User: A phenylalanine lies exposed on a strand of my target, an archaeal nucleotidyl transferase of the AbiEii/AbiGii toxin family. What does the surface around it want from a 76-residue helical minibinder?

Target: MNEEDVKKVLEIILKYLEHKEFTWRLEGSANLKIQGVDVSIRDLDITTNEEGIEIFRRVLKDYIVKDFFSEKIKGHSLVLDINGFEVEINYYGDRELNMFDKTEFFNWNNLRIPILPLKYAKFFYESIGRKEKVDLISRFLLVKNNS

Starting binder: LSPAMRRFLRALRQELLEQKQEVKFRRKFRDIDEEEEGRRGRRSRSSSREEEAEEDEAMEEALSDVLQQIRQMLAQ

The two are predicted to dock like this:
């Protein structure tokens, strides 16, 4: 997905969420990319809580291609197809590593997007062993601090 | 695409999305899966765990590639 693809998909999502306040944020490579980390985006990842899954299921109903629940972890995924792009909306169960209290709003291309700040995204990827993501974030933060 | 082919591709997408989501959950919560296997049987050494992680990464990439192709075919 290029920057224009990401913007168009996020505009659609944000339009359907207009006037709704609940816990969700952008996650994954898109969260890193819009904050300036040099990563490729194949799809969009959204993290939410149990209430948010129900809200997303209702308001984005026409885009849903898969509604998946894992009994093993008590987690839920909605997979959407928006403008030919995959959007995943995930609830990973009630876990401290969700870090919903660390979510901040970020202004990007005239959109106000809930994101996870890079320092907490780095901590998350460290906690689950995603070394390549940790290295990408660390290199970006090093360059940013030296500018 | 014929109506029959569209129905087949949609059904295939459903199965592959479920498999992809299970692989993604396994990659995030491997300790949960390892706990269950440890309770029922012997575990391989740490090099086997590295092979499993690499296989899961490759599987997720392969599933994503196939799913992208199916999406493009369904778009026309």
């Amino acid at each position: 997905m290029n920057e224009e693809d990401v913007k168009k998909v996020l505009e659609i999502i944000l339009k359907y969420l207009e006037h709704k306040e609940f816990t969700w944020r952008l996650e994954g490579s898109a969260n890193l990319k819009i904050q300036g980390v040099d990563v490729s985006i194949r799809d969009l990842d959204i993290t939410t809580n149990e209430e948010g899954i129900e809200i997303f299921r209702r308001v984005l109903k026409d885009y849903i291609v898969k509604d998946f629940f894992s009994e093993k972890i008590k987690g839920h995924s909605l997979v959407l197809d928006i403008n030919g792009f995959e959007v995943e909306i995930n609830y990973y169960g009630d876990r401290e590593l969700n870090m919903f209290d660390k979510t901040e709003f970020f202004n990007w291309n005239n959109l106000r997007i809930p994101i996870l700040p890079l320092k907490y995204a780095k901590f998350f990827y460290e906690s689950i062993g995603r070394k390549e993501k940790v290295d990408l974030i660390s290199r970006f933060l090093l360059v940013k601090n030296n500018s | 695409l014929s109506p029959a082919m569209r129905r087949f591709l949609r059904a295939l997408r459903q199965e592959l999305l479920e498999q992809k989501q299970e692989v993604k959950f396994r990659r995030k919560f491997r300790d949960i899966d390892e706990e269950e296997e440890g309770r029922r049987g012997r575990r391989s050494r740490s090099s086997s765990r590295e092979e499993e992680a690499e296989e899961d990464e490759a599987m997720e990439e392969a599933l994503s590639d196939v799913l992208q192709q199916i999406r493009q075919m369904l778009a026309q």

Model: That residue is target Phe68, and the binder's first helix lies across it, also reaching target Lys66, Glu86, Glu88 and Tyr92. All structures here are computer models, and all effects on binding are predicted from them, not measured. Each mutant is compared with the template, the best design so far.

User: Binder Phe29 rests against target Ile73, Tyr92 and Arg95. What does changing phenylalanine 29 to leucine do to binding?

Model: Predicted binding becomes weaker. No reliable pose emerges, but leucine may be too small to cover the patch under the ring.

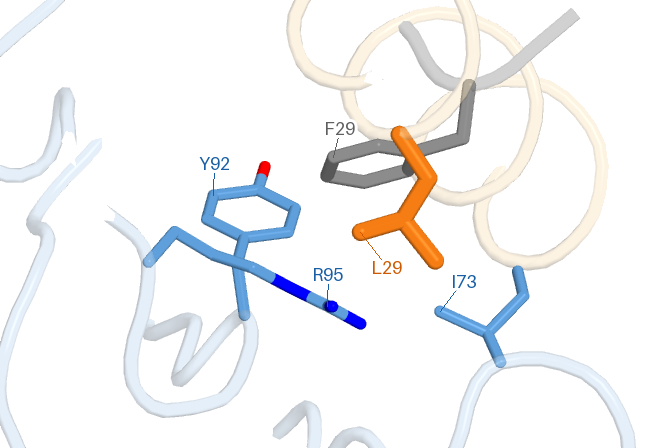
Phenylalanine 29 to leucine, with the old side chain gray, the new one orange, and target Ile73, Tyr92 and Arg95 blue. Here and below, any dashes link polar atoms that lie close in one sampled model; some don't hold up in repeat predictions, and the text doesn't count them.

User: What would you expect from glutamine 14 to methionine, glutamine 21 to asparagine and arginine 71 to isoleucine? Gln14 and Arg71 hydrogen-bond to the target backbone at Val65 and Gly84, respectively. Gln21 bonds to target Ser77 and touches Phe68 and Val79.

Model: Binding is predicted to weaken. The mutant's placement is uncertain. Lost hydrogen bonds are a plausible cause, though no single mutation can be blamed.

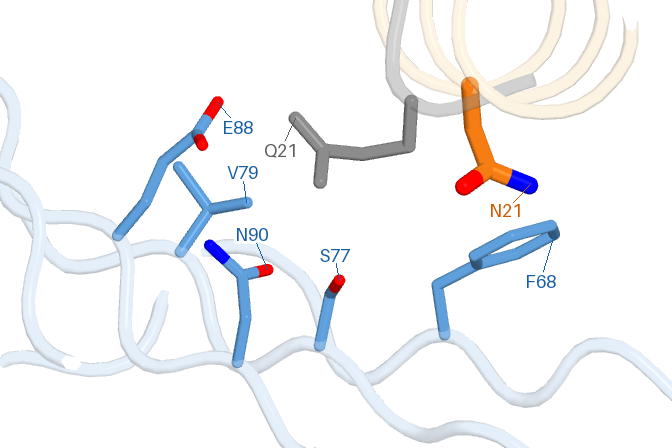
Glutamine 21 to asparagine, overlaid on the template's pose near target Phe68, Ser77 and Val79.

User: Would glutamate 36 to tryptophan, at a position with no steady target contact, mature affinity?

Model: No, predicted affinity stays about flat, so the template is kept. Tryptophan finds no lasting partner either.

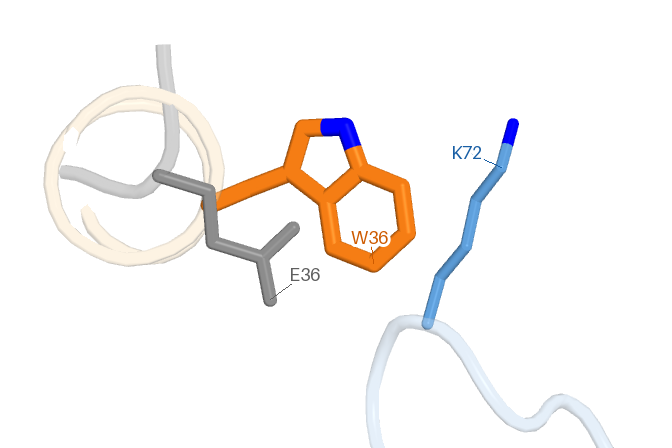
Glutamate 36 to tryptophan near target Lys72, with the template overlaid on the mutant's pose.

User: What follows from leucine 17 to methionine, glutamate 22 to isoleucine and phenylalanine 25 to histidine? On the target, Leu17 touches Lys66 and Val79, Glu22 touches Phe68, and Phe25 sits among Phe68, Ser70, Ile73 and Tyr92.

Model: Modelled binding weakens, leaving no dependable pose. Histidine may be too polar for that largely hydrophobic pocket, but the other mutations could contribute.

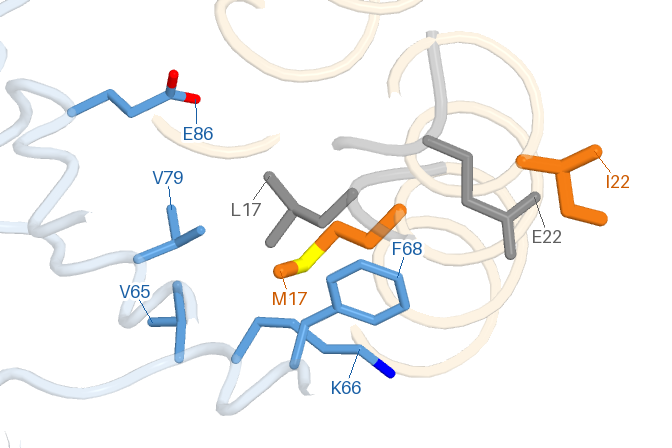
Leucine 17 to methionine and glutamate 22 to isoleucine, overlaid on the template's pose near target Lys66, Phe68 and Val79.

User: What should I expect from glutamate 18 to glutamine, aspartate 33 to glycine and serine 64 to glutamine? Glu18 forms a salt bridge with target Lys66 and touches Phe68, Asp33 has no steady partner, and Ser64 touches target Arg42.

Model: Stronger predicted binding, so this mutant becomes the template. Gln18 hydrogen-bonds to Lys66 and still touches Phe68, Gly33 remains unpartnered, and Gln64 keeps Arg42. Binder Arg71 gains a salt bridge to target Asp81. A neutral partner apparently satisfies Lys66, although the credit cannot be divided among the three.

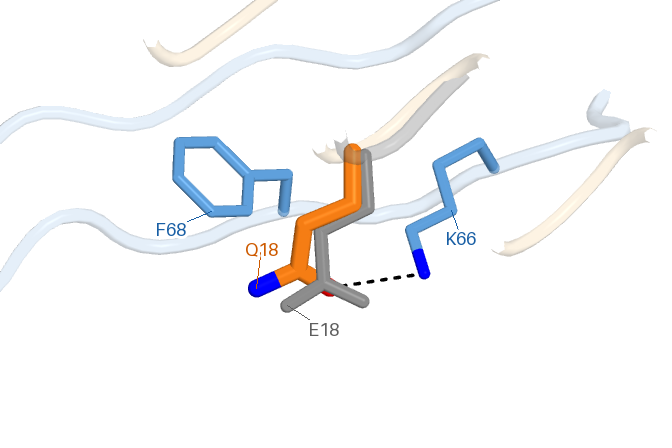
Glutamate 18 to glutamine beside target Lys66 and Phe68.

User: Would lysine 20 to glutamate, lysine 24 to arginine and phenylalanine 25 to leucine mature affinity? Lys20 pairs with target Glu86 and Glu88, Lys24 pairs with target Asp45 and Glu88, and Phe25 occupies its pocket.

Model: No, predicted affinity erodes sharply, with no convincing pose. Glutamate probably repels the acidic patch, and leucine may underfill the pocket, but neither effect is isolated.

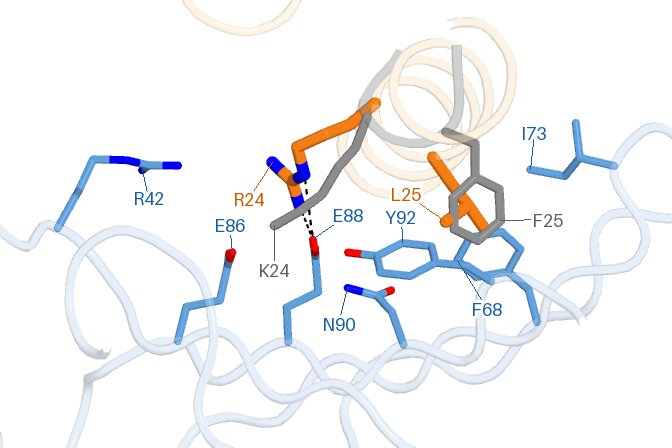
Phenylalanine 25 to leucine and lysine 24 to arginine near target Phe68, Ile73, Glu88 and Tyr92.

User: How do glutamine 14 to lysine, leucine 17 to aspartate and glutamate 36 to arginine affect binding? Gln14 bonds to target Val65, Leu17 leans on target Lys66 and Val79, and Glu36 has no steady contact.

Model: Computed binding becomes much weaker. The new contacts are uncertain, but one suspect is aspartate's charge beside hydrophobic Val79.

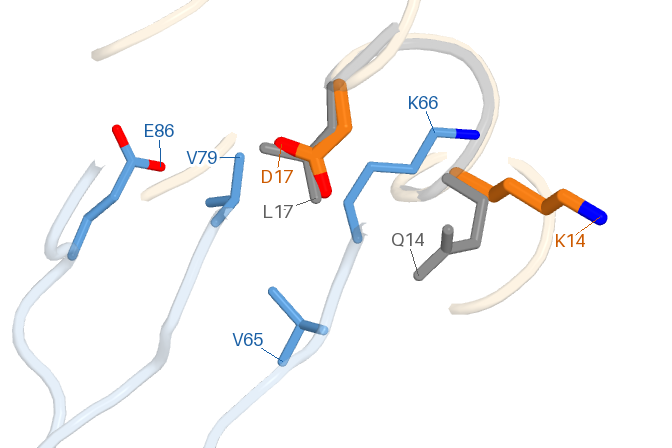
Leucine 17 to aspartate and glutamine 14 to lysine, overlaid on the template's pose near target Val65, Lys66 and Val79.

User: Binder Asp31 lacks a regular partner. What would you expect from aspartate 31 to alanine?

Model: Little change is predicted, and the template stands. Ala31 meets target Ile128, while binder Gln14 and Ile32 gain contact with target Lys66 and Leu97. Losses may offset this: binder Glu22 and Phe25 leave target Phe68, and binder Phe29 leaves target Ile73.

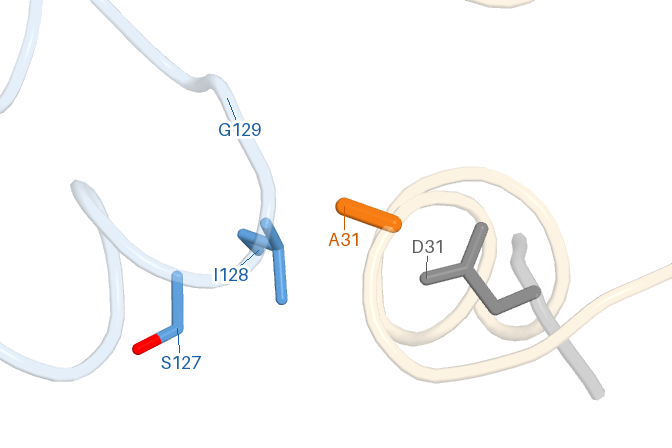
Aspartate 31 to alanine near target Ser127 and Ile128, with the template overlaid on the mutant's pose.

User: Do glutamine 18 to arginine, lysine 28 to serine and glutamate 57 to arginine mature affinity? Gln18 contacts target Lys66 and Phe68, Lys28 lies against target Tyr92 and Phe124, and Glu57 sits near the like-charged target Glu132.

Model: No, modelled affinity falls steeply, and no pose is trustworthy. Arg18 may repel Lys66, and serine lacks lysine's long chain for covering aromatic rings. Either could outweigh any relief near Glu132.

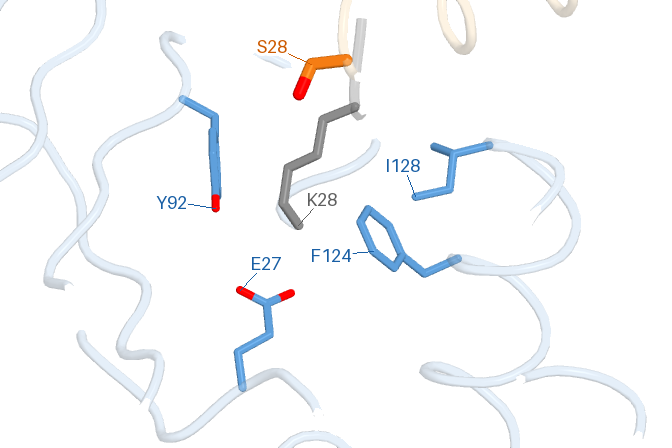
Lysine 28 to serine, overlaid on the template's pose near target Tyr92 and Phe124.

User: Binder Lys20 bridges target Glu86 and Glu88. What consequence does lysine 20 to arginine have?

Model: Predicted binding becomes stronger, and Arg20 joins the template. Both salt bridges persist, and binder Gln21 gains a hydrogen bond to Glu88. Arginine's broad charged group may span the two acids better, even though binder Lys24, Lys28 and Asp65 lose target Asp45, Phe124 and Arg42, respectively.

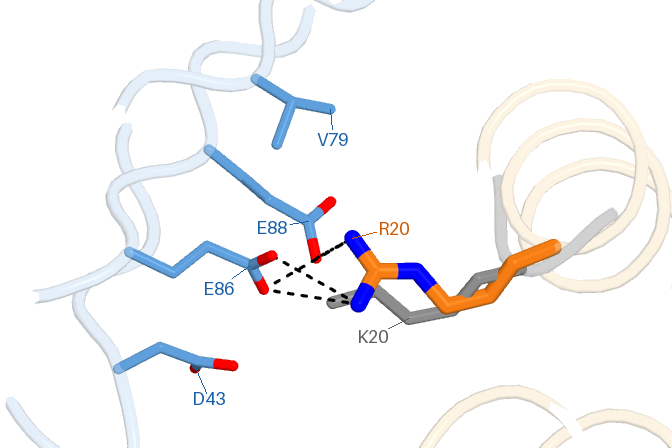
Lysine 20 to arginine beside target Glu86 and Glu88.

User: Binder Leu17 now touches only target Lys66. What would you expect from leucine 17 to valine?

Model: Much weaker predicted binding. Valine touches both Lys66 and Val79 on the target, while binder Phe25 loses target Gly75. These contacts hardly explain so large a drop; valine's poorer helix formation might contribute.

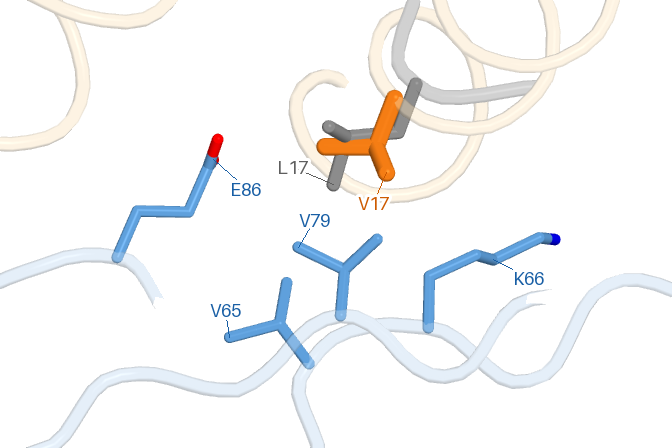
Leucine 17 to valine beside target Lys66 and Val79.

User: Is glutamate 35 to alanine affinity-maturing? Glu35 has no steady target contact.

Model: No, computed affinity erodes badly. The mutant finds no reliable pose, and the contacts offer no explanation.

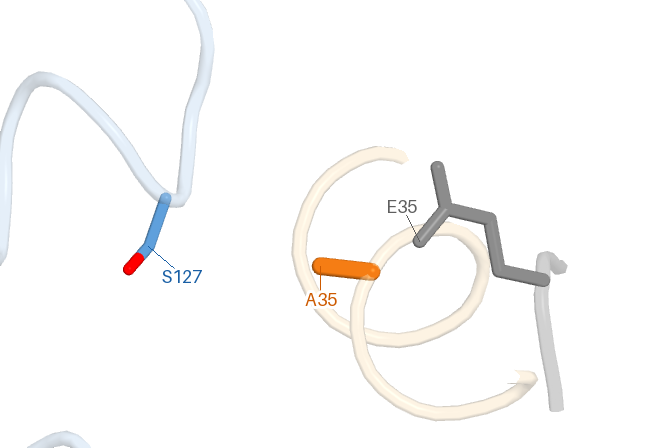
Glutamate 35 to alanine, overlaid on the template's pose near target Ser127.

User: What happens when glutamate 35 to alanine comes with serine 46 to lysine and arginine 71 to lysine? Of the old residues, only Arg71 has a steady partner, target Asp81.

Model: Predicted binding strengthens, and all three enter the template. Ala35 touches target Ser127, Lys46 has no lasting contact, and Lys71 hydrogen-bonds to the backbone of target Gly84. Binder Asp31 gains target Ile128, while target Tyr92 loses a hydrogen bond from binder Lys28 and contact with binder Phe29. Alanine's effect seems to depend on the accompanying mutations.

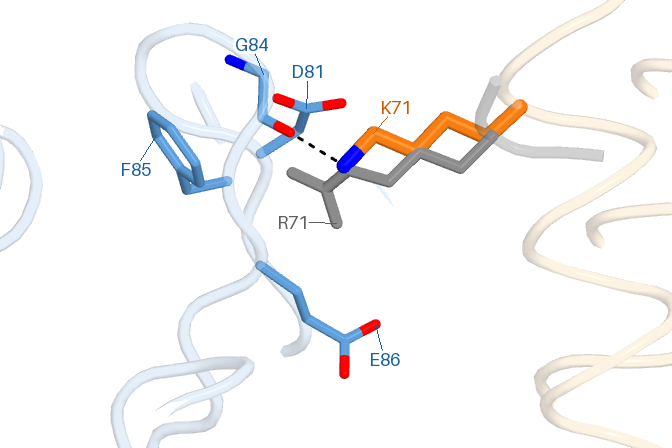
Arginine 71 to lysine near target Asp81 and Gly84.

User: What would you expect from reverting lysine 71 to arginine, given its bond to target Gly84?

Model: Binding is expected to weaken greatly, with no settled pose. Lys71 therefore matters in this template, perhaps because it fits that backbone site better. Arginine is tolerated in earlier templates carrying Glu35, so the preference appears to depend on context.

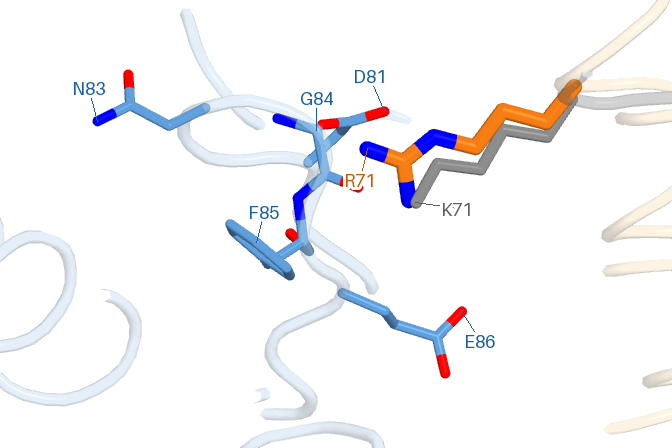
Lysine 71 to arginine, overlaid on the template's pose near target Asp81 and Gly84.

User: Would leucine 17 to lysine, where leucine rests on target Lys66, mature affinity?

Model: No, predicted affinity drops sharply. The placement is unresolved, but lysine probably sacrifices hydrophobic packing and brings a like charge next to Lys66.

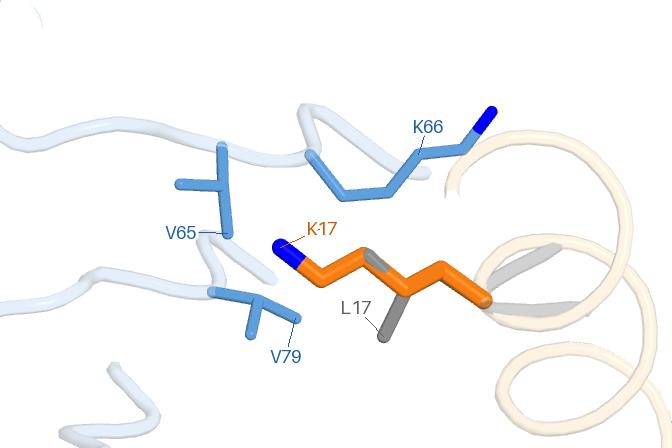
Leucine 17 to lysine, overlaid on the template's pose near target Val65, Lys66 and Val79.

User: Binder Lys24 lies against target Glu88 in a salt bridge. What does lysine 24 to glutamate do?

Model: Modelled binding becomes far weaker, without a credible pose. The reversal likely turns attraction to Glu88 into repulsion.

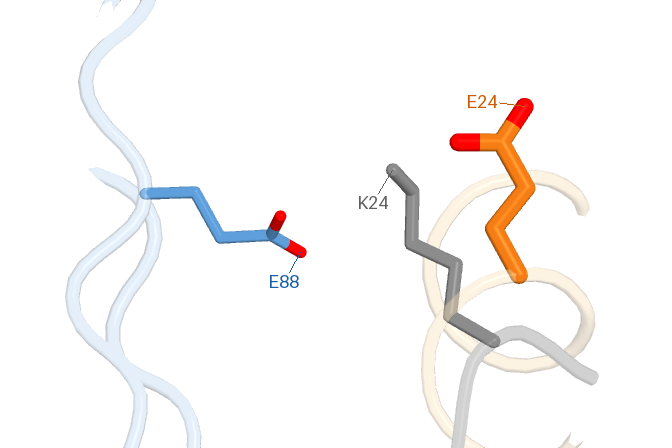
Lysine 24 to glutamate beside target Glu88.

User: Which design is best overall, and what does this target want?

Model: The best carries Gln18, Arg20, Gly33, Ala35, Lys46, Gln64 and Lys71, and is predicted to bind far better than the start.

Final binder: LSPAMRRFLRALRQELLQQRQEVKFRRKFRDIGEAEEGRRGRRSRKSSREEEAEEDEAMEEALQDVLQQIKQMLAQ

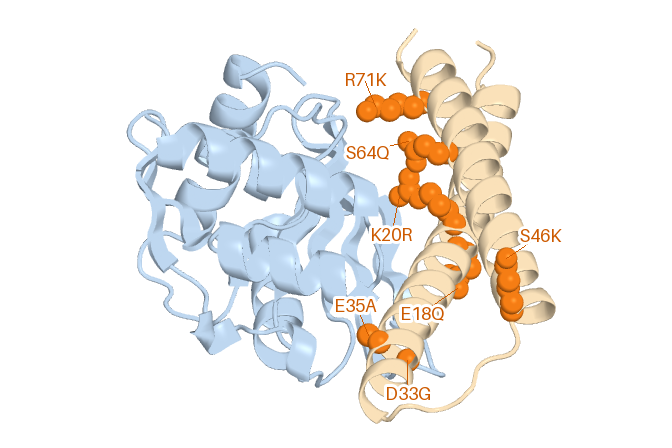
The final complex, with the target pale blue, the binder pale orange, and side chains that differ from the start as orange spheres.

The predictions favor aromatic side chains on the first helix: Phe25 among target Phe68, Ile73 and Tyr92, and Phe29 against target Ile73 and Arg95. Only Phe29 is tested alone. They also favor leucine at 17 against target Lys66, and positive charges facing target Glu86 and Glu88, with arginine at 20 and lysine at 24.

Binder glutamines 14, 18 and 21 supply hydrogen bonds around this core, though their individual worth is untested. On the second helix, lysine is preferred at 71 in the final sequence, where it reaches target Gly84.

The predictions argue against acids facing the acidic patch, valine or charged residues at 17, and leucine in place of the rings. They also caution against assuming that a position without contacts, like binder Glu35, can be changed freely.